The target was a BrnT family toxin from Cyanophyceae.

Target sequence: MFPLQKEAEMVFFDPLAIHDLDPGCITEERFIAVGMGNMGSLLVVIYTLRGEVIRLISARRATKQERKTYEKGI

Starting nanobody, numbered sequentially along the chain: EVQLVESGGGLVQTGDSLRLSCAASGSISRIIIMAWFRQAPGKQRELVARVISGGSTNYADFAKVRFTISRDTAKQTVYLQMSSLRPEDTAVYYCAVTVFRGMYWGQGTQVTVSS

Folding the sequences together gives this model.
């Protein structure tokens, strides 16, 4: 279990979350989600697909720049 | 739960183009990824292409040049434009969608490319 994991799961229910490919990992397909956790924090969540299931890898709070991107992409 | 309806498959000749469609409907789960997979006789199912809800796409090596995945967000529909088809592309093509809890699959549509 990693920090923020339970809050990070709530990002997947944010209808405004931004999902994309993680550009930093070529050898393993990783994905990035930017969205709201259940405690009001904007989070950046890294995840992968294991078979047919999403597996969360890490989560952190978004920076000010990432928040601006989230707000513009709305 | 999500329902997937594929269409657009058929018999074509080498060099032809074909466009597959897959419409998603049903439960209110957020669709995160829409994808096409294929399975040729005697082979394992393999990824063809994905589109992520943010817009980025990801292709298998064999598909990078000849195939284009796209989606219509308003219709929750994903497309696969296939160009310069070869006999090796003969397979059942499956639409798949990923939500947080798992993946849903269509019934598949046959694509047959004759020489």
């Amino acid at each position: 279990m990693f920090p923020l994991q339970k809050e990070a799961e709530m990002v997947f229910f944010d209808p405004l979350a931004i999902h994309d490919l993680d550009p930093g990992c070529i050898t393993e397909e990783r994905f990035i989600a930017v969205g709201m956790g259940n405690m009001g924090s904007l989070l950046v969540v890294i995840y992968t697909l294991r078979g047919e299931v999403i597996r969360l890898i890490s989560a952190r709070r978004a920076t000010k720049q990432e928040r601006k991107t989230y707000e513009k992409g709305i | 739960e999500v329902q997937l309806v594929e269409s657009g498959g058929g018999l074509v000749q080498t060099g032809d183009s074909l466009r597959l469609s897959c419409a998603a409907s049903g439960s209110i789960s957020r669709i995160i990824i829409m994808a096409w997979f294929r399975q040729a006789p005697g082979k394992q199912r393999e990824l063809v292409a994905r589109v992520i809800s943010g817009g980025s796409t990801n292709y298998a090596d064999f598909a990078k040049v000849r195939f284009t995945i796209s989606r219509d967000t308003a219709k929750q529909t994903v497309y696969l434009q296939m160009s310069s088809l070869r006999p090796e592309d003969t397979a059942v093509y499956y639409c798949a969608v990923t939500v947080f809890r798992g993946m849903y699959w269509g019934q598949g549509t046959q694509v047959t490319v004759s020489s």

Nothing here was measured; all structures and outcomes were computed predictions.

The I32L+R50K change seemed to hurt predicted binding badly. In the starting nanobody, I32 in CDR1 lay against target F12 and H19, while R50 in CDR2 formed a salt bridge with target E29 and leaned on target F31. The variant could not be placed reliably on the target. Both mutations preserved chemical class, so side-chain shape or reach may have mattered, but their effects could not be separated.

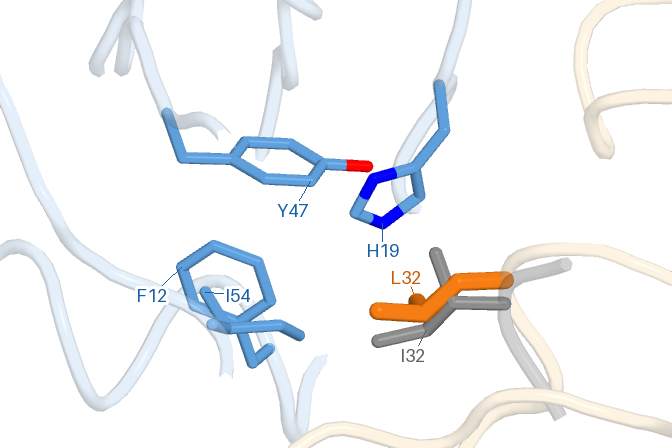
Binder I32L, with the old side chain in gray, the new one in orange, and target F12, H19, Y47 and I54 in blue. Each close-up shows one of several predicted models, with close polar atoms joined by dashes; a bond that most other predictions lack is treated as absent in the text.

The binder with R30P was predicted to bind more avidly than the starting design, and became the current lead. The CDR1 arginine had hydrogen-bonded to the backbone of target D14, P15 and A17. Proline instead rested against target F13 and P15, and binder S29 also reached F13, although binder R50 left target F31. A compact, nonpolar ring apparently suited this patch better than a long, flexible cation.

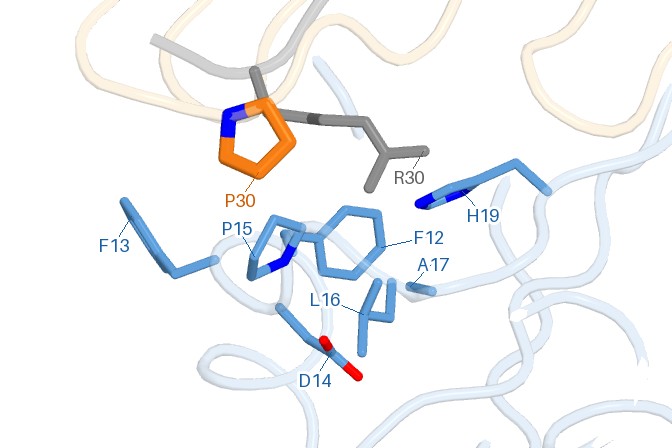
Binder R30P beside target residues F12 through A17 and H19.

As I read the predictions, G54H+S56K was a loss for binding against the current lead. In CDR2, histidine traded the glycine's backbone hydrogen bond with target H19 for contact with target I18. Lysine turned the serine's hydrogen bond with target D20 into a salt bridge. That charge pairing looked reasonable, which cast suspicion on replacing the glycine, though neither mutation was tested alone.

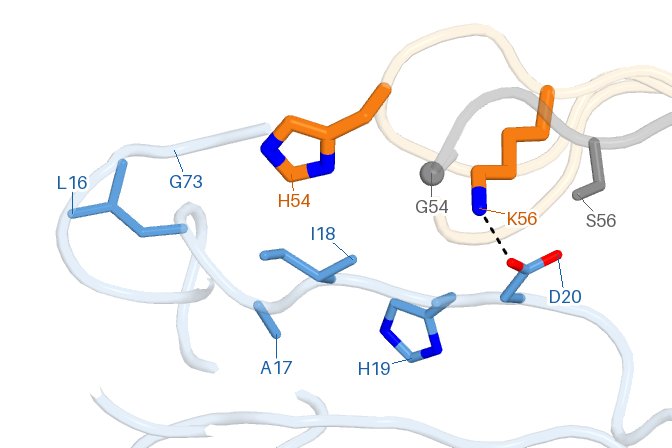
Binder G54H+S56K with nearby target residues, including I18, H19 and D20.

For I52V+F100T, the computed verdict was a large loss. Binder I52 in CDR2 had nestled among target H19, D20, L21 and F31, and F100 in CDR3 had covered the target's helical residues E9, F12 and F13. No dependable binding arrangement emerged for the variant. Shrinking both side chains probably removed too much buried surface, with the share of each unknown.

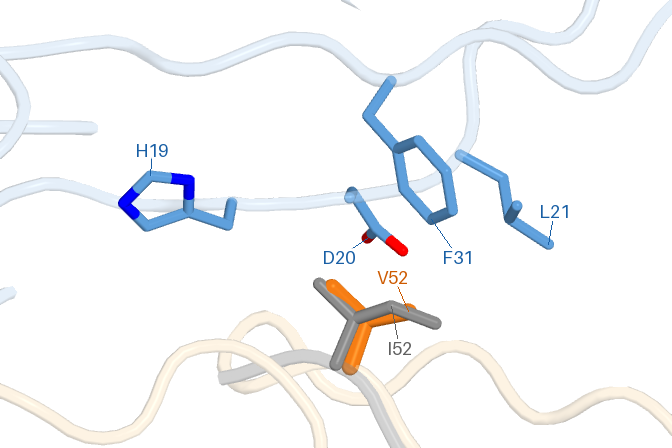
Binder I52V among target H19, D20, L21 and F31.

The M103S change seemed to help in the predictions, and it joined R30P in the current lead. This CDR3 position touched target E52 both before and after, so the differences lay nearby. Binder R50 gained a salt bridge with E52 and contact with target L49, and framework F37 reached E52, while framework W105 lost its hydrogen bond to it. The smaller serine may have let the acidic target loop settle closer to R50.

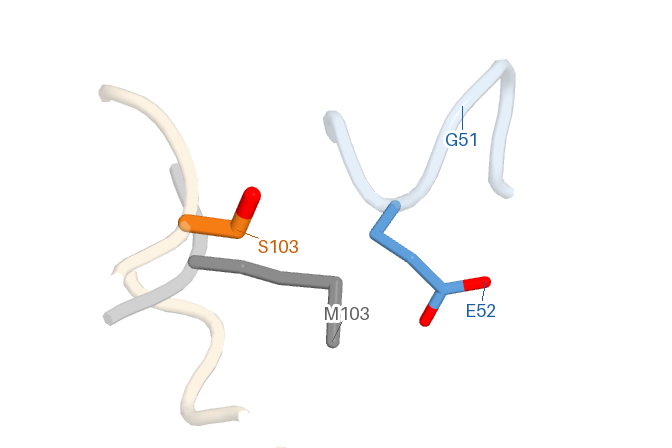
Binder M103S next to target G51 and E52.

The binder with T57R was expected to bind less avidly than the current lead. Threonine and arginine alike only grazed target L21 from this CDR2 position, so the added charge found no partner. Elsewhere, a hydrogen bond to the backbone of target E52 passed from binder T98 to S103, and binder R50 lost target L49. Any cost seemed indirect, since the local contacts did not explain it.

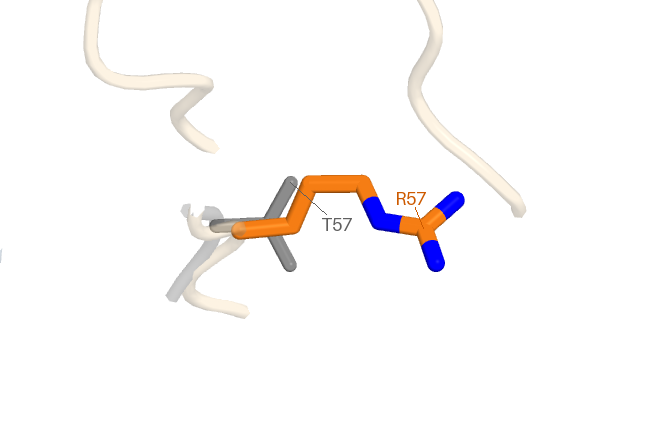
Binder T57R, with no target residue close enough to be drawn.

To my eye, the modelling made F100S a heavy loss for binding. The binder's phenylalanine had contacted target E9, F12, F13 and I54, and with serine there was no trustworthy model of the complex. This single mutation showed how much the design depended on position 100. A small polar side chain presumably could not fill the largely hydrophobic site between the target's helix and strand.

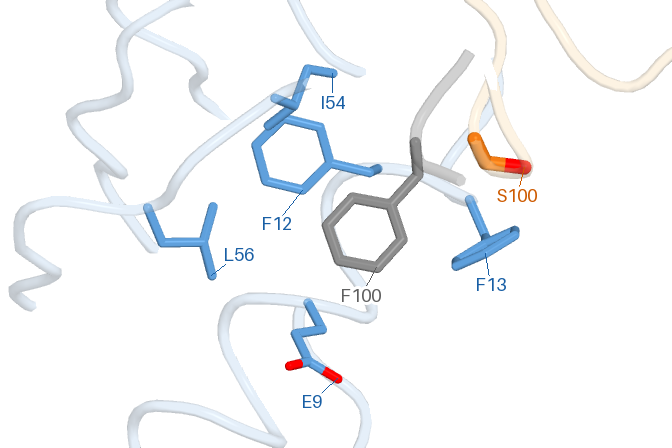
The F100S variant laid onto the earlier design's pose, with target E9, F12, F13, I54 and L56.

S29T was assessed, and the predicted verdict was a loss. Either side chain at this CDR1 position touched target F13, so the extra methyl group brought no new partner. Farther away, binder S103 gained a hydrogen bond to the backbone of target E52, but binder F37 and R50 lost E52, and R50 also lost target L49. Those losses may account for the result, though how so small a mutation caused them was unclear.

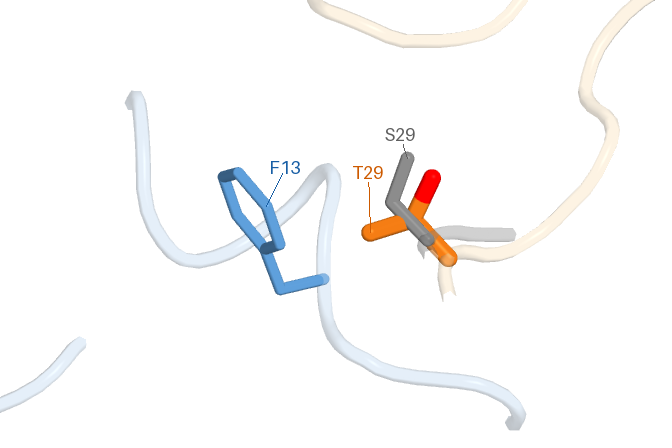
Binder S29T beside target F13.

The S56E change appeared to hurt modelled binding severely. Binder S56 had hydrogen-bonded to target D20. Glutamate made a backbone hydrogen bond with D20, bonded to the backbone of target L21 and lay against that leucine, but it also brought a negative charge close to the aspartate. Binder R50 lost target L49 and E52, and binder N58 lost its hydrogen bond to target E29. Repulsion between the carboxylates likely outweighed the added contacts.

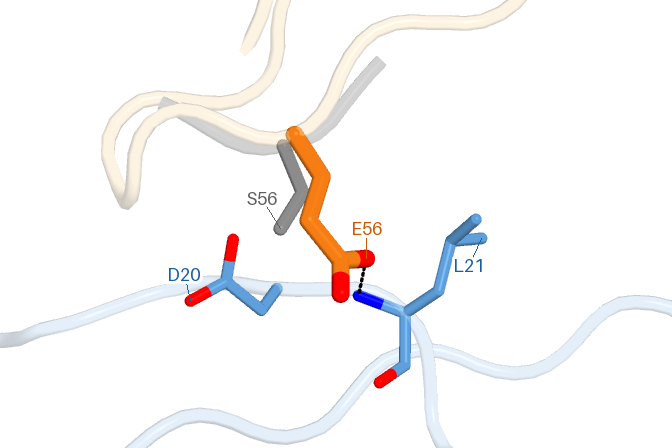
Binder S56E with target D20 and L21.

With N58A, the binder was predicted to hold the target less tightly than the current lead. The CDR2 asparagine had touched target L21 and hydrogen-bonded to target E29, whereas alanine scarcely reached E29. Binder R50 also shifted from target L49 and E52 to F31, and binder F37 lost E52. New hydrogen bonds from binder S103 and W105 to E52 apparently did not compensate.

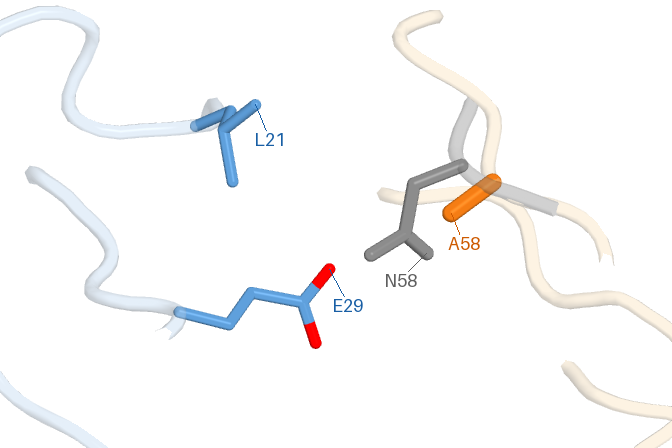
Binder N58A near target L21 and E29.

The way I saw it, I52L+N58K was a loss for predicted binding. Lysine formed a salt bridge with target E29, and leucine kept target H19, D20 and F31, but both positions let go of target L21. Binder I33, F37 and R50 lost target F31, E52 and L49, respectively, while R50 gained F31 and hydrogen bonds appeared elsewhere. Poorer nonpolar fit may have offset the salt bridge, although neither mutation could be blamed individually.

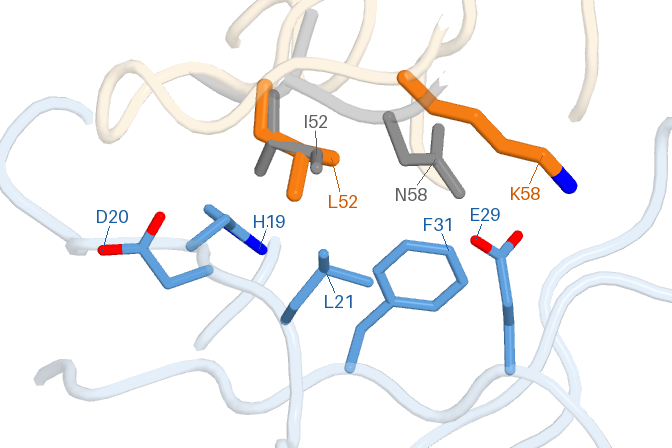
Binder I52L+N58K with target H19, D20, L21, E29 and F31.

On I32T+F100Y, the computed verdict was neutral, and the current lead stayed. Tyrosine kept the phenylalanine's partners, added a hydrogen bond to target E9 and reached target L56. Threonine contacted target Y47 and I54 in place of F12 and H19. Binder S53 met H19 as binder G54 lost its backbone bond there. Tyrosine thus seemed acceptable at position 100, though a gain from one mutation could have masked a loss from the other.

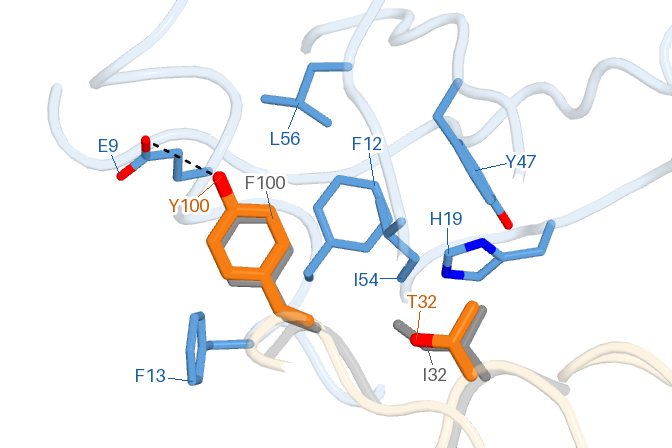
Binder I32T+F100Y with target E9, F12, F13, H19, Y47, I54 and L56.

The I33P change seemed to do serious harm to predicted binding. The CDR1 isoleucine had sat against F31 and L49 on the target's strands. With proline, the nanobody adopted a different pose, and this residue met target H19 instead. Proline restricts the backbone and lacks an amide hydrogen, so it may have distorted the end of CDR1 as well as giving up the hydrophobic contact.

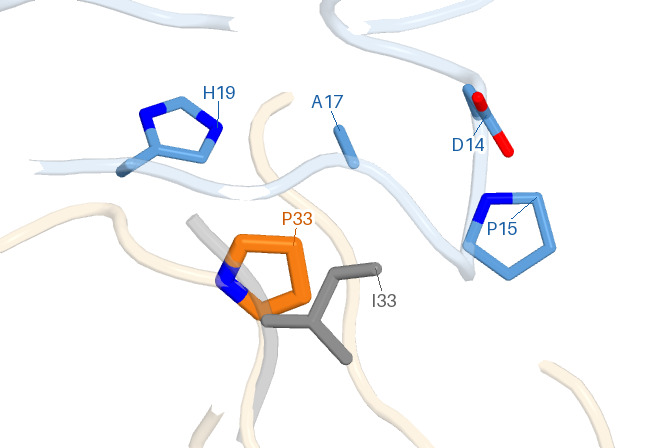
I33P, with the old binder laid onto the new pose beside target D14, P15, A17 and H19.

The binder with F100H was expected to bind far less avidly than the current lead. Where phenylalanine had engaged target E9, F12, F13 and I54, histidine yielded no reliable placement to inspect. Aromatic character alone was apparently insufficient. The smaller, more polar imidazole probably matched this site poorly compared with the six-membered ring of phenylalanine or tyrosine.

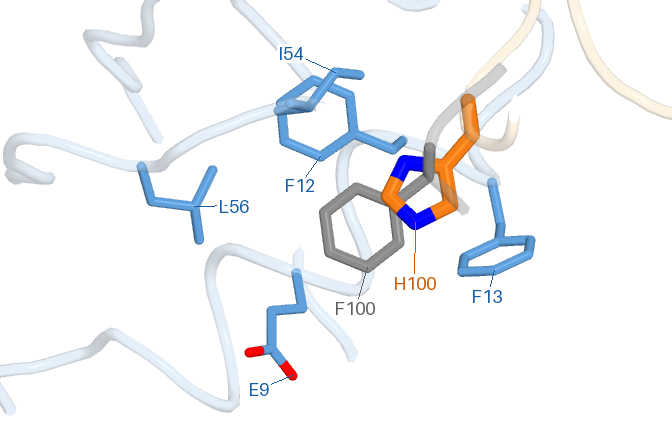
Binder F100H with target E9, F12, F13, I54 and L56.

By my reading, S56I was a non-event for predicted binding, and it was not kept. Isoleucine exchanged the hydrogen bond to target D20 for close contact with D20 and L21. Binder S53 gained target H19, while binder G54 lost its backbone bond to H19 and binder I33 lost target F31. Position 56 evidently tolerated a larger, nonpolar residue, supporting charge as the reason glutamate had fared so badly.

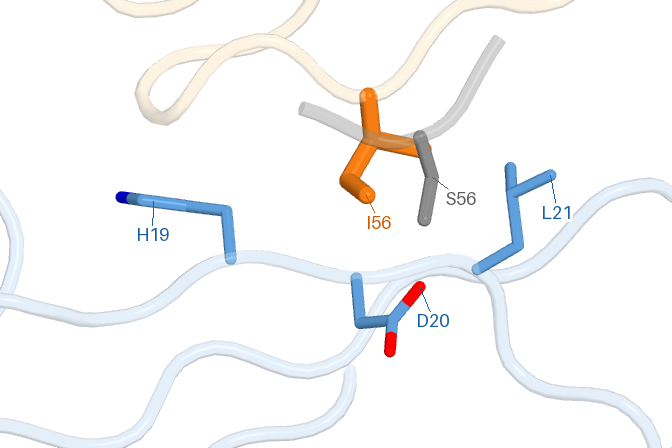
Binder S56I beside target H19, D20 and L21.

I33F+S56R was assessed, and the predicted verdict was a gain, so both mutations entered the current lead. Phenylalanine retained target F31 and L49 and extended to Y47, while arginine formed a salt bridge with target D20 and lay along L21. Binder S103 gained a hydrogen bond to the backbone of target E52. The variant gave up binder R50's salt bridge with target E29, I52's contact with target L21 and G54's backbone bond with target H19. Fuller aromatic contact and complementary charge were both plausible contributors, but neither was isolated.

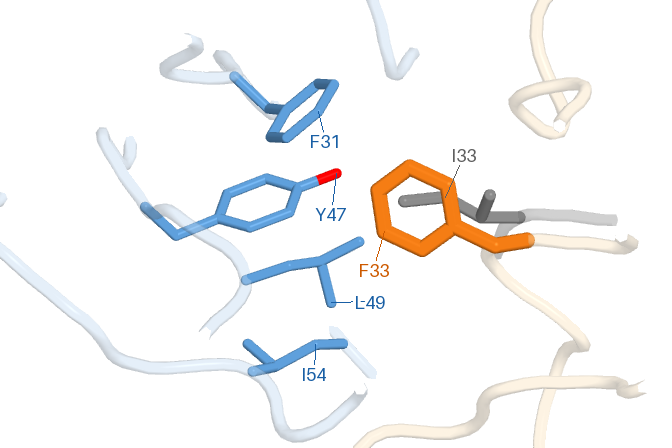
Binder I33F with target F31, Y47, L49 and I54.

The G54I change seemed to hurt greatly in the predictions. The binder's glycine had only brushed target H19, and isoleucine merely skimmed A17 and H19. Binder R50 swung back to target E29, abandoning L49 and E52, and binder F37 also lost E52, although binder S53 and S103 gained contact with target H19 and E52, respectively. The backbone bond at position 54 was already absent, so glycine's value more likely lay in the CDR2 turn it allowed.

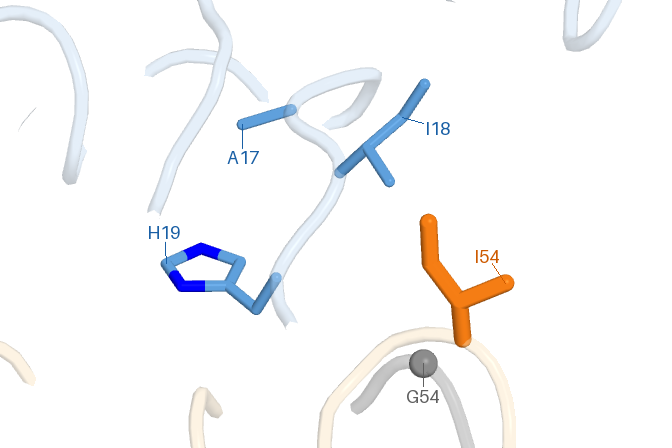
Binder G54I near target A17, I18 and H19.

The best design overall carried R30P+I33F+S56R+M103S. It was predicted to bind far better than the starting nanobody, and its interface was modelled with confidence.

Final sequence: EVQLVESGGGLVQTGDSLRLSCAASGSISPIIFMAWFRQAPGKQRELVARVISGGRTNYADFAKVRFTISRDTAKQTVYLQMSSLRPEDTAVYYCAVTVFRGSYWGQGTQVTVSS

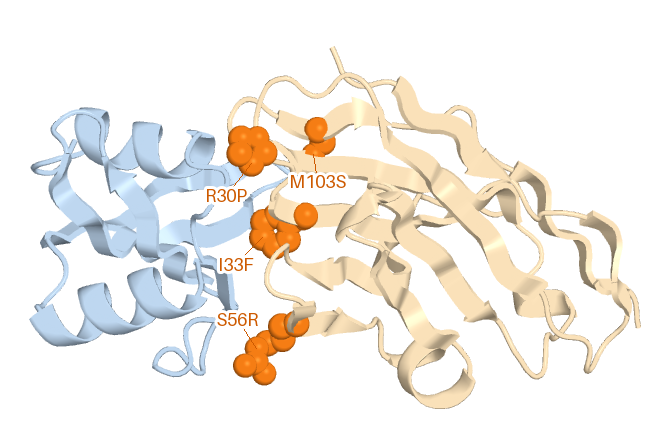
The whole final complex, with the target in pale blue, the binder in pale orange and the side chains that differ from the start as orange spheres.

Taken together, the predictions favored a binder that covered the target's hydrophobic surfaces and met its acidic residues with basic or hydrogen-bonding side chains. The clearest requirement was a large aromatic residue at binder position 100, against target E9, F12, F13, I54 and L56. Phenylalanine served, as did tyrosine alongside I32T. In CDR1, the favored arrangement put proline at 30 against target F13 and P15, serine at 29, isoleucine at 32, and phenylalanine at 33 over target F31, Y47 and L49. Binder I52 covered target H19, D20 and F31, though it was only ever varied together with another position.

Around that core, the models favored binder R56 facing target D20, a choice supported only jointly with F33, and binder N58 bonding to target E29. They also favored a small serine at 103, with binder R50 and F37 engaging target E52. Once binder R50 had reached target L49, every variant seen to lose that contact fared worse.

The predictions argued against small or strongly polar residues at binder position 100, an acid at 56, proline at 33 and bulk in place of G54, and less strongly against arginine at 57 or alanine at 58. An added hydrogen bond or salt bridge did not by itself signal better predicted binding, because several variants gained one while disturbing the fit elsewhere.